The target was acyl-coenzyme A thioesterase THEM4 from Ktedonobacterales, possibly a single domain of it.

Target sequence: MEQLAFQDVFSGDLSQCWGCGCHNPHGLQIKSYWAEEGQETICTWQPQDQHTAAWLNVLSGGIIASLIDCHSVSTAMMVALHDAGYAWTSEPPVIYITASLQVTYLKPTPMTSPVTIRARVTEKGKKKMLVQSSLFAQDELCARGEVVAVRYTPATQ

Starting minibinder sequence: VAEVERLIDELVENATSEGEKYKAEVLAEAEGLSEAELEEVKEIITEIQRSVQKQFKGASPEEAERLDAAQDLLFEIFPEIVKMAEEKAAQ

Here is the predicted structure of the unmutated complex.
Amino acid sequence: MEQLAFQDVFSGDLSQCWGCGCHNPHGLQIKSYWAEEGQETICTWQPQDQHTAAWLNVLSGGIIASLIDCHSVSTAMMVALHDAGYAWTSEPPVIYITASLQVTYLKPTPMTSPVTIRARVTEKGKKKMLVQSSLFAQDELCARGEVVAVRYTPATQ
Amino acid sequence: VAEVERLIDELVENATSEGEKYKAEVLAEAEGLSEAELEEVKEIITEIQRSVQKQFKGASPEEAERLDAAQDLLFEIFPEIVKMAEEKAAQ
């Protein structure tokens, strides 16, 4: 049986994100799952030809940033809901958005195999979470991410 | 269950002024509920949380402050209700 990805539960506007919206045909449509329930998440995504960087057959740094951004914010929401005991639904009781995105590029990322992103919340605040993530290709660490995700309110717009 | 729902409604309306009072009353009242009633409370809180989240769009600064305070309190209450329901299920 196929496991349900976090993003698959959303509908309407929440399913239209360019990075992770399952109903955006122009987007990356990443899928996030628990690797270790409540603690660590995983996303595996296959690059395609249009995602190439300018010089080499390697994955564009901007695509890498998009993958890290969306998977990390999804991780923050998954952890927040898990810690509170909420099920995943199309109308979540809270939404998190990106306040800060930092990416460190360590090695060129080949496009010939899937990339895997693992993420964990390393600091839990009342309305913000610090998410650390690592992007792998062919078992090599190619990039790291640090995302500050904040709970959506009018003040965070 | 009806009294708990009433107290949660009051909590949302008065979140910035009397929110902690209503939180304590909700939790105290919930202690006397059965497992099935606590499951109903979980559904009630979930519905109210969804409503609060939707109301942020277009909210005035004062409304946003109230809604934010309500969301905080509901996020504190819900895990306690889950814990209570699990304890009753284990009896």

All structures and binding effects described here were predicted by computation, and none should be taken as an experimental result.

The first variant combined F78A and P79V in the binder's helix 3. What the pair did, basically, was reduce predicted binding. F78 had rested against the target's A84, G85 and Y86, and P79 against A84. The variant could not be placed reliably on the target, so its contacts were unknown. Losing the large ring was a plausible cause, but the two replacements could not be separated. The starting sequence remained the working design.

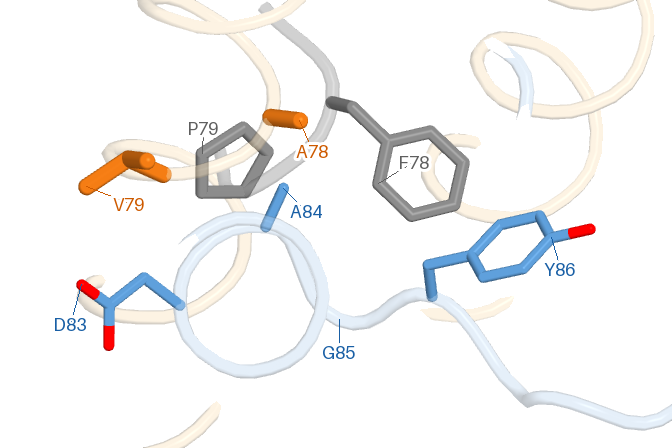
F78A and P79V near target residues D83, A84, G85 and Y86, with old side chains in gray, new ones in orange and the target's residues in blue. In every panel, a dashed line is a polar contact in that particular model; the text counts only contacts that most of the models share.

Next came Q49D in helix 2 with F78W in helix 3. By the model's reckoning, this variant was a far weaker binder than the working design. Q49 had hydrogen-bonded to the target's Y86 and touched its P93. Aspartate is shorter and charged, while tryptophan is bulkier than the phenylalanine that lay on the other side of the contact with Y86. Either might have spoiled the fit, but no trustworthy arrangement emerged to show which. Both were discarded.

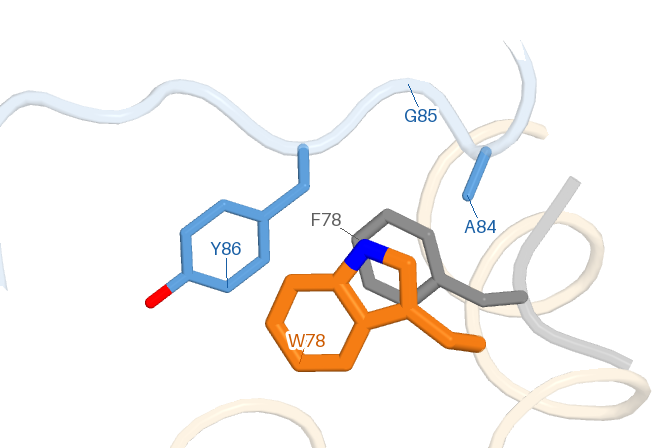
F78W beside target residues A84, G85 and Y86.

The F78K change, made alone, hurt predicted binding badly. The model settled on no dependable complex. Lysine put a flexible, charged chain where a flat, nonpolar ring had covered the target's A84 to Y86 loop, which suggested that this patch needed a hydrophobic partner. F78 stayed.

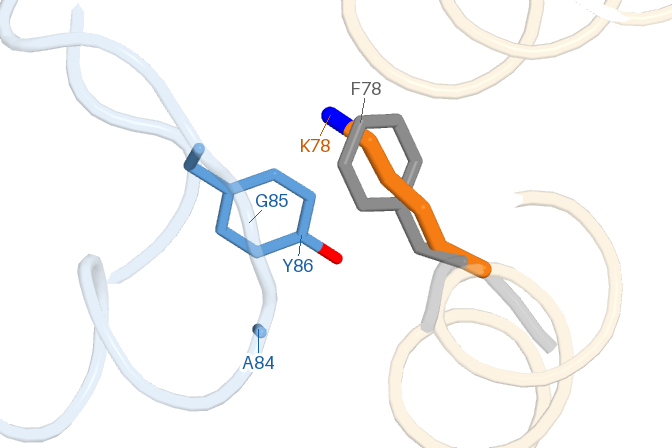
F78K beside target residues A84, G85 and Y86.

R50N in helix 2 was then paired with F75Y in helix 3. What these did was lower the expected affinity. R50 had lain along the target's E91 and hydrogen-bonded to its backbone, while F75 sat among the target's A80, A84, Y86 and V94. Asparagine has less reach than arginine, and tyrosine would bring a hydroxyl into largely nonpolar surroundings. With the variant's placement uncertain, neither could be blamed individually, and neither was kept.

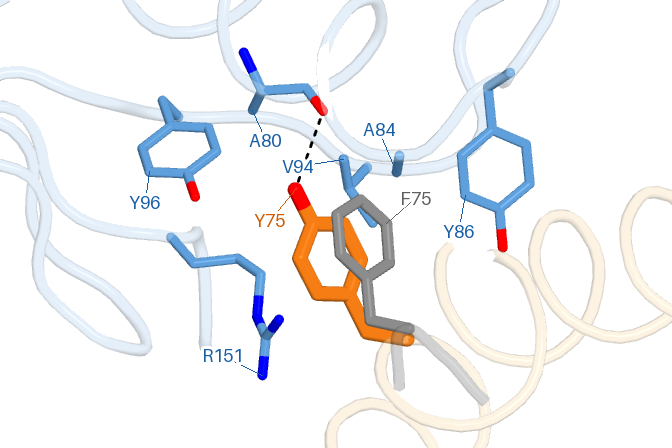
F75Y among target residues A80, A84, Y86, V94, Y96 and R151.

By the model's reckoning, the F56M variant, altered in helix 2, was a stronger binder than the working design. Methionine touched the same target residues as phenylalanine, T153 and P154, and its flexible chain may have followed that surface more easily. Elsewhere, the binder's K57 gained a salt bridge to the target's D13, and R50 shifted toward the target's S90 and P93. The binder's K54 lost its salt bridge to E91, and Q71 its hydrogen bond to the P93 backbone. The benefit may therefore have come from a wider resettling. This variant became the working design.

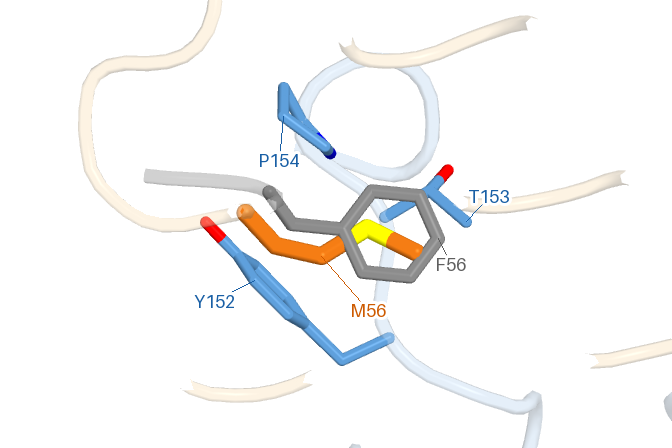
F56M beside target residues Y152, T153 and P154.

The F78L change in helix 3 hurt predicted binding. Phenylalanine had been lying against the target's G85 and Y86, whereas leucine only grazed A84 and Y86. The binder's nearby F75 also lost contact with those two residues. Hydrophobicity alone was evidently insufficient, and the size and flat shape of phenylalanine seemed to matter. F78 was retained.

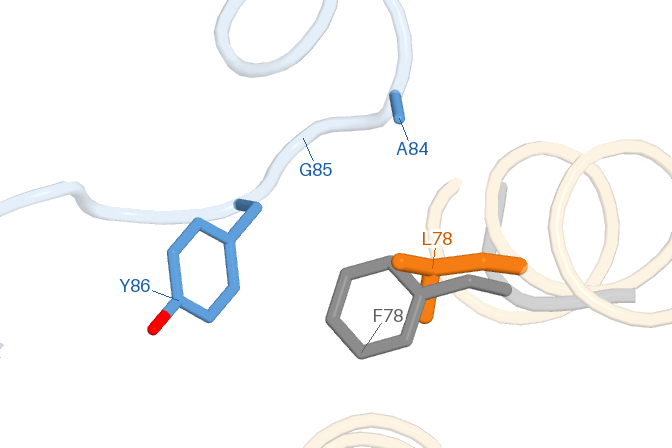
F78L beside target residues A84, G85 and Y86.

What P79A did, basically, was leave predicted binding about as it was. In the working design this helix 3 proline made only glancing contact with the target's A84, and alanine did the same. A few contacts were traded elsewhere, with no clear net effect. The position appeared to lie at the edge of the interface, and the working design kept its proline.

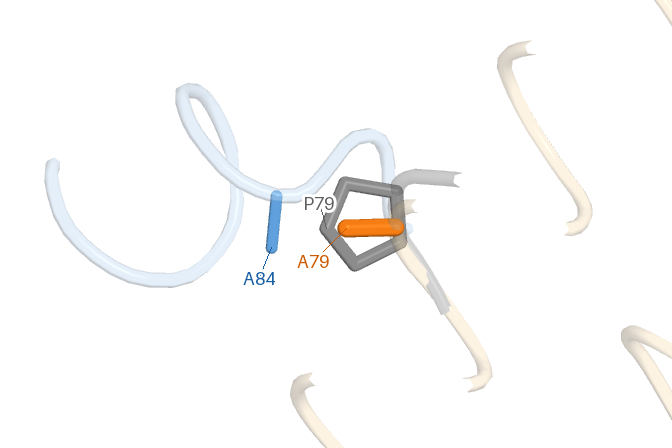
P79A beside target residue A84.

The next variant carried Q49K and Q53N, both in helix 2. The model rated it a much weaker binder than the working design and found no convincing way to dock it. Q49 had hydrogen-bonded to the target's Y86, and Q53 had touched the target's I95 and hydrogen-bonded to its backbone. Lysine cannot accept a hydrogen bond as glutamine can, and asparagine holds its amide one carbon closer to the helix. Either could have broken a polar contact, and both were dropped.

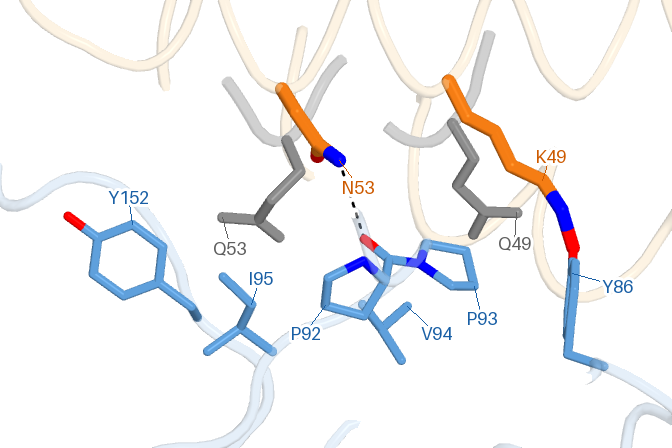
Q49K and Q53N near target residues Y86, P92, P93, V94, I95 and Y152.

Q49H and R50V, neighbors in helix 2, together helped predicted binding. Histidine preserved the hydrogen bond to the target's Y86 and the contact with P93, while also leaning against Y86 and hydrogen-bonding to the P93 backbone. Valine gave up arginine's hydrogen bonds to the target's S90 and the E91 backbone, but nestled against E91 and P93. The binder's Q53 and K54 also gained contacts along this loop. A closer fit seemed the likely explanation, though this variant could not apportion the credit. Both replacements entered the working design.

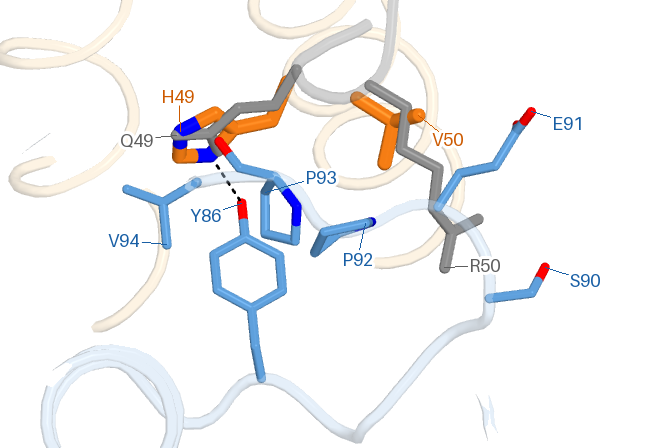
Q49H and R50V near target residues Y86, S90, E91, P92, P93 and V94.

What F75L did, in helix 3, was boost predicted binding. Phenylalanine had touched the target's A84, Y86 and V94, while leucine lay against the target's R151 instead. The binder's Q53 gained a hydrogen bond to the P93 backbone, and Q71 lost its own. These exchanges did not clearly explain the gain, although a smaller nonpolar side chain may have let the helix sit more comfortably. L75 was carried forward.

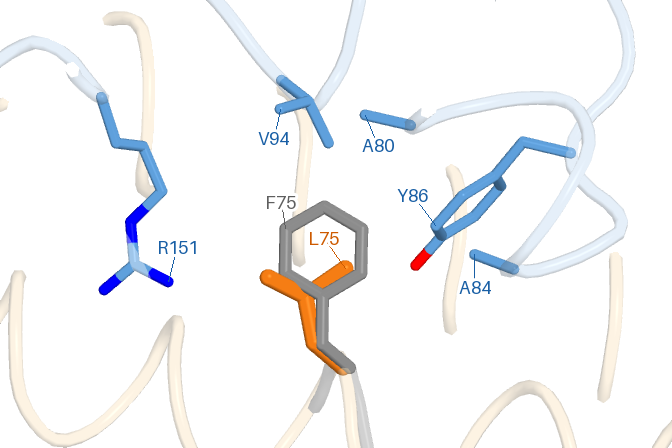
F75L among target residues A80, A84, Y86, V94 and R151.

By the model's reckoning, the K57D variant, changed in the loop after helix 2, was a far weaker binder than the working design. Lysine had formed a salt bridge with the target's D13. Aspartate hydrogen-bonded to the target's Y152 instead, and the binder's Q53 lost its bond to the P93 backbone. Reversing the charge probably turned attraction to D13 into repulsion, which new hydrogen bonds from the binder's D68 and Q71 did not offset. K57 stayed.

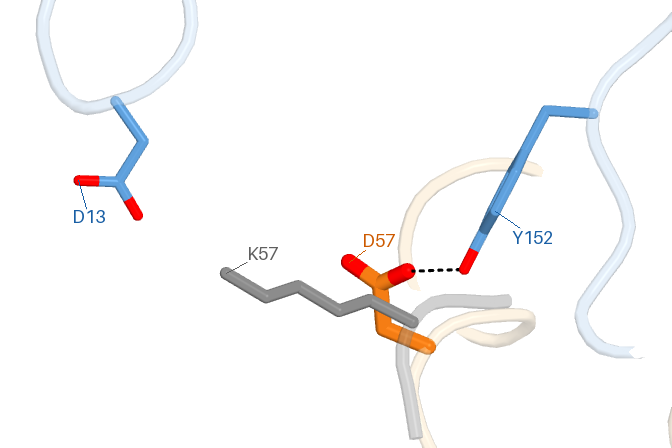
K57D near target residues D13 and Y152.

Combining A59I, in the same binder loop, with D68Q in helix 3 hurt predicted binding severely. A59 had only brushed the target's P154, whereas D68 had formed salt bridges with the target's K127 and R151. Neutral glutamine could not supply that charge pairing, and isoleucine might have crowded the loop. The modelled complex was too uncertain to distinguish these possibilities, and the pair was rejected.

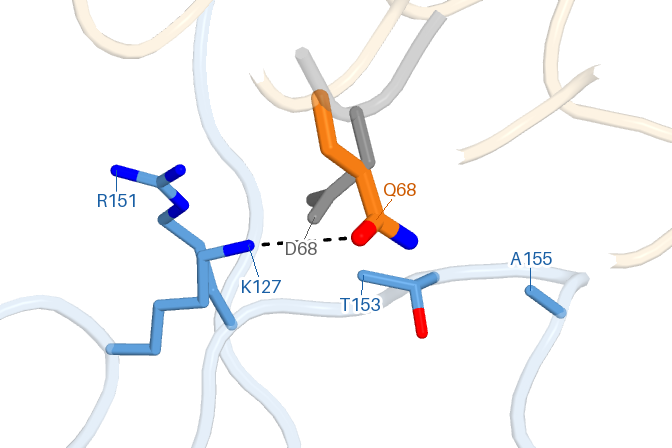
D68Q near target residues K127, R151, T153 and A155.

What D72E did, one turn further along helix 3, was reduce predicted binding. Aspartate had formed salt bridges with the target's K126, K127 and R151. Glutamate still touched K126 but paired only with R151, and the binder's D68 lost its own bridge to that arginine. Since the charge was unchanged, the extra carbon had presumably moved the carboxylate out of position. The working design kept D72.

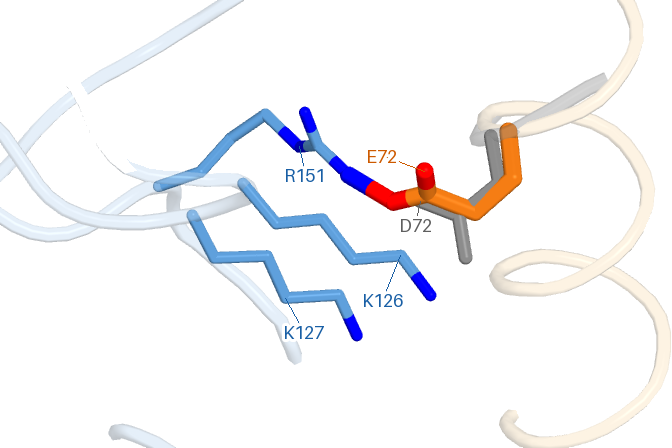
D72E near target residues K126, K127 and R151.

The Q53Y variant, altered in helix 2, came out of the model as a much weaker binder than the working design. Glutamine had touched the target's P93 and I95 and hydrogen-bonded to the P93 backbone. Tyrosine lay against I95 and Y152 and made no such bond, while the binder's V50, K54 and M56 all lost contacts. The ring probably could not fit where the slender amide had, and it disturbed its neighbors. Q53 was retained.

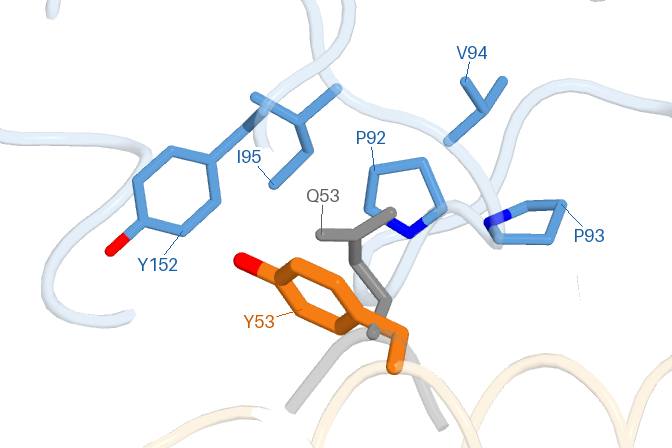
Q53Y near target residues P92, P93, V94, I95 and Y152.

The H49Q change, which restored the starting residue in helix 2, greatly hurt predicted binding. Glutamine still hydrogen-bonded to the target's Y86 and touched Y86 and P93, but lacked histidine's bond to the P93 backbone. The binder's V50, Q53 and K54 also lost contacts with that loop. This isolated a contribution from histidine, whose rigid ring seemed able to engage Y86 and the backbone at once. It did not establish whether V50 helped on its own. H49 stayed.

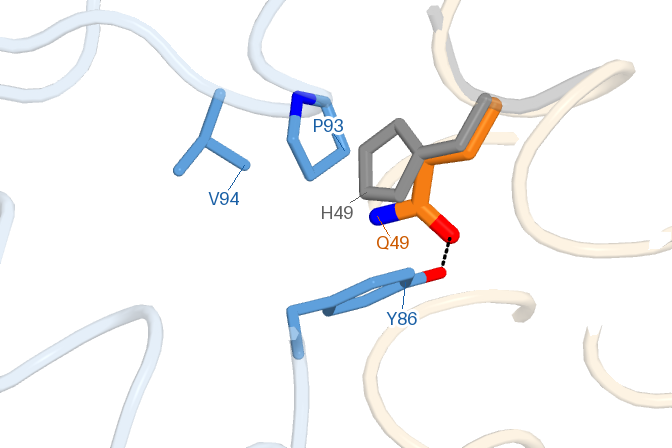
H49Q near target residues Y86, P93 and V94.

What D68E did, in helix 3, was cut predicted binding sharply. Aspartate had bridged the target's K127 and R151. Glutamate kept the salt bridge to K127 and touched T153, but no longer paired with R151, and the binder's D72 lost its close packing with K126. As at position 72, the longer acid appeared to fit this basic cluster poorly. It was not adopted.

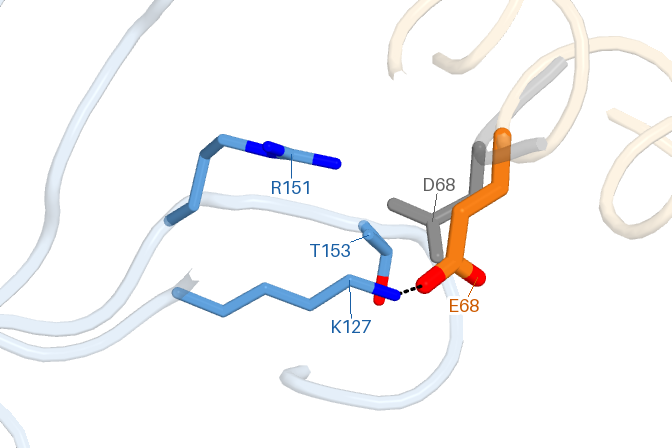
D68E near target residues K127, R151 and T153.

The best design overall carried Q49H, R50V, F56M and F75L. It was predicted to bind far better than the starting design, and its interface was modelled with confidence.

Final sequence: VAEVERLIDELVENATSEGEKYKAEVLAEAEGLSEAELEEVKEIITEIHVSVQKQMKGASPEEAERLDAAQDLLLEIFPEIVKMAEEKAAQ

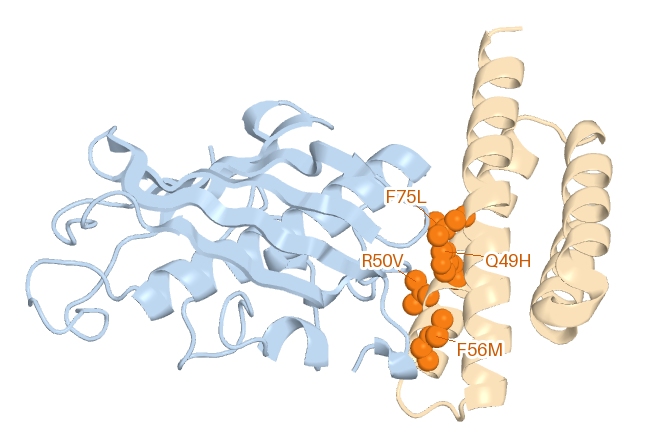
The final complex, with the target in pale blue, the binder in pale orange and side chains that differ from the start as orange spheres.

Taken together, the predictions favored a binder that fitted the target's Y86 and its E91 to I95 loop closely with helix 2. Histidine at binder position 49 and glutamine at 53 supplied hydrogen bonds to the target's backbone, with valine accommodated at 50. Nonpolar contacts were best served by methionine at 56 against the target's Y152 and P154, leucine at 75 against R151, and phenylalanine at 78 over G85 and Y86. Position 79 tolerated alanine as well as proline.

The predictions also favored precisely placed charges: lysine at binder position 57 opposite the target's D13, and short aspartates at 68 and 72 facing the cluster of K126, K127 and R151. They argued against lengthening either aspartate, reversing the charge at 57, putting tyrosine at 53, returning to glutamine at 49, or exchanging the ring at 78 for a charged or smaller aliphatic side chain.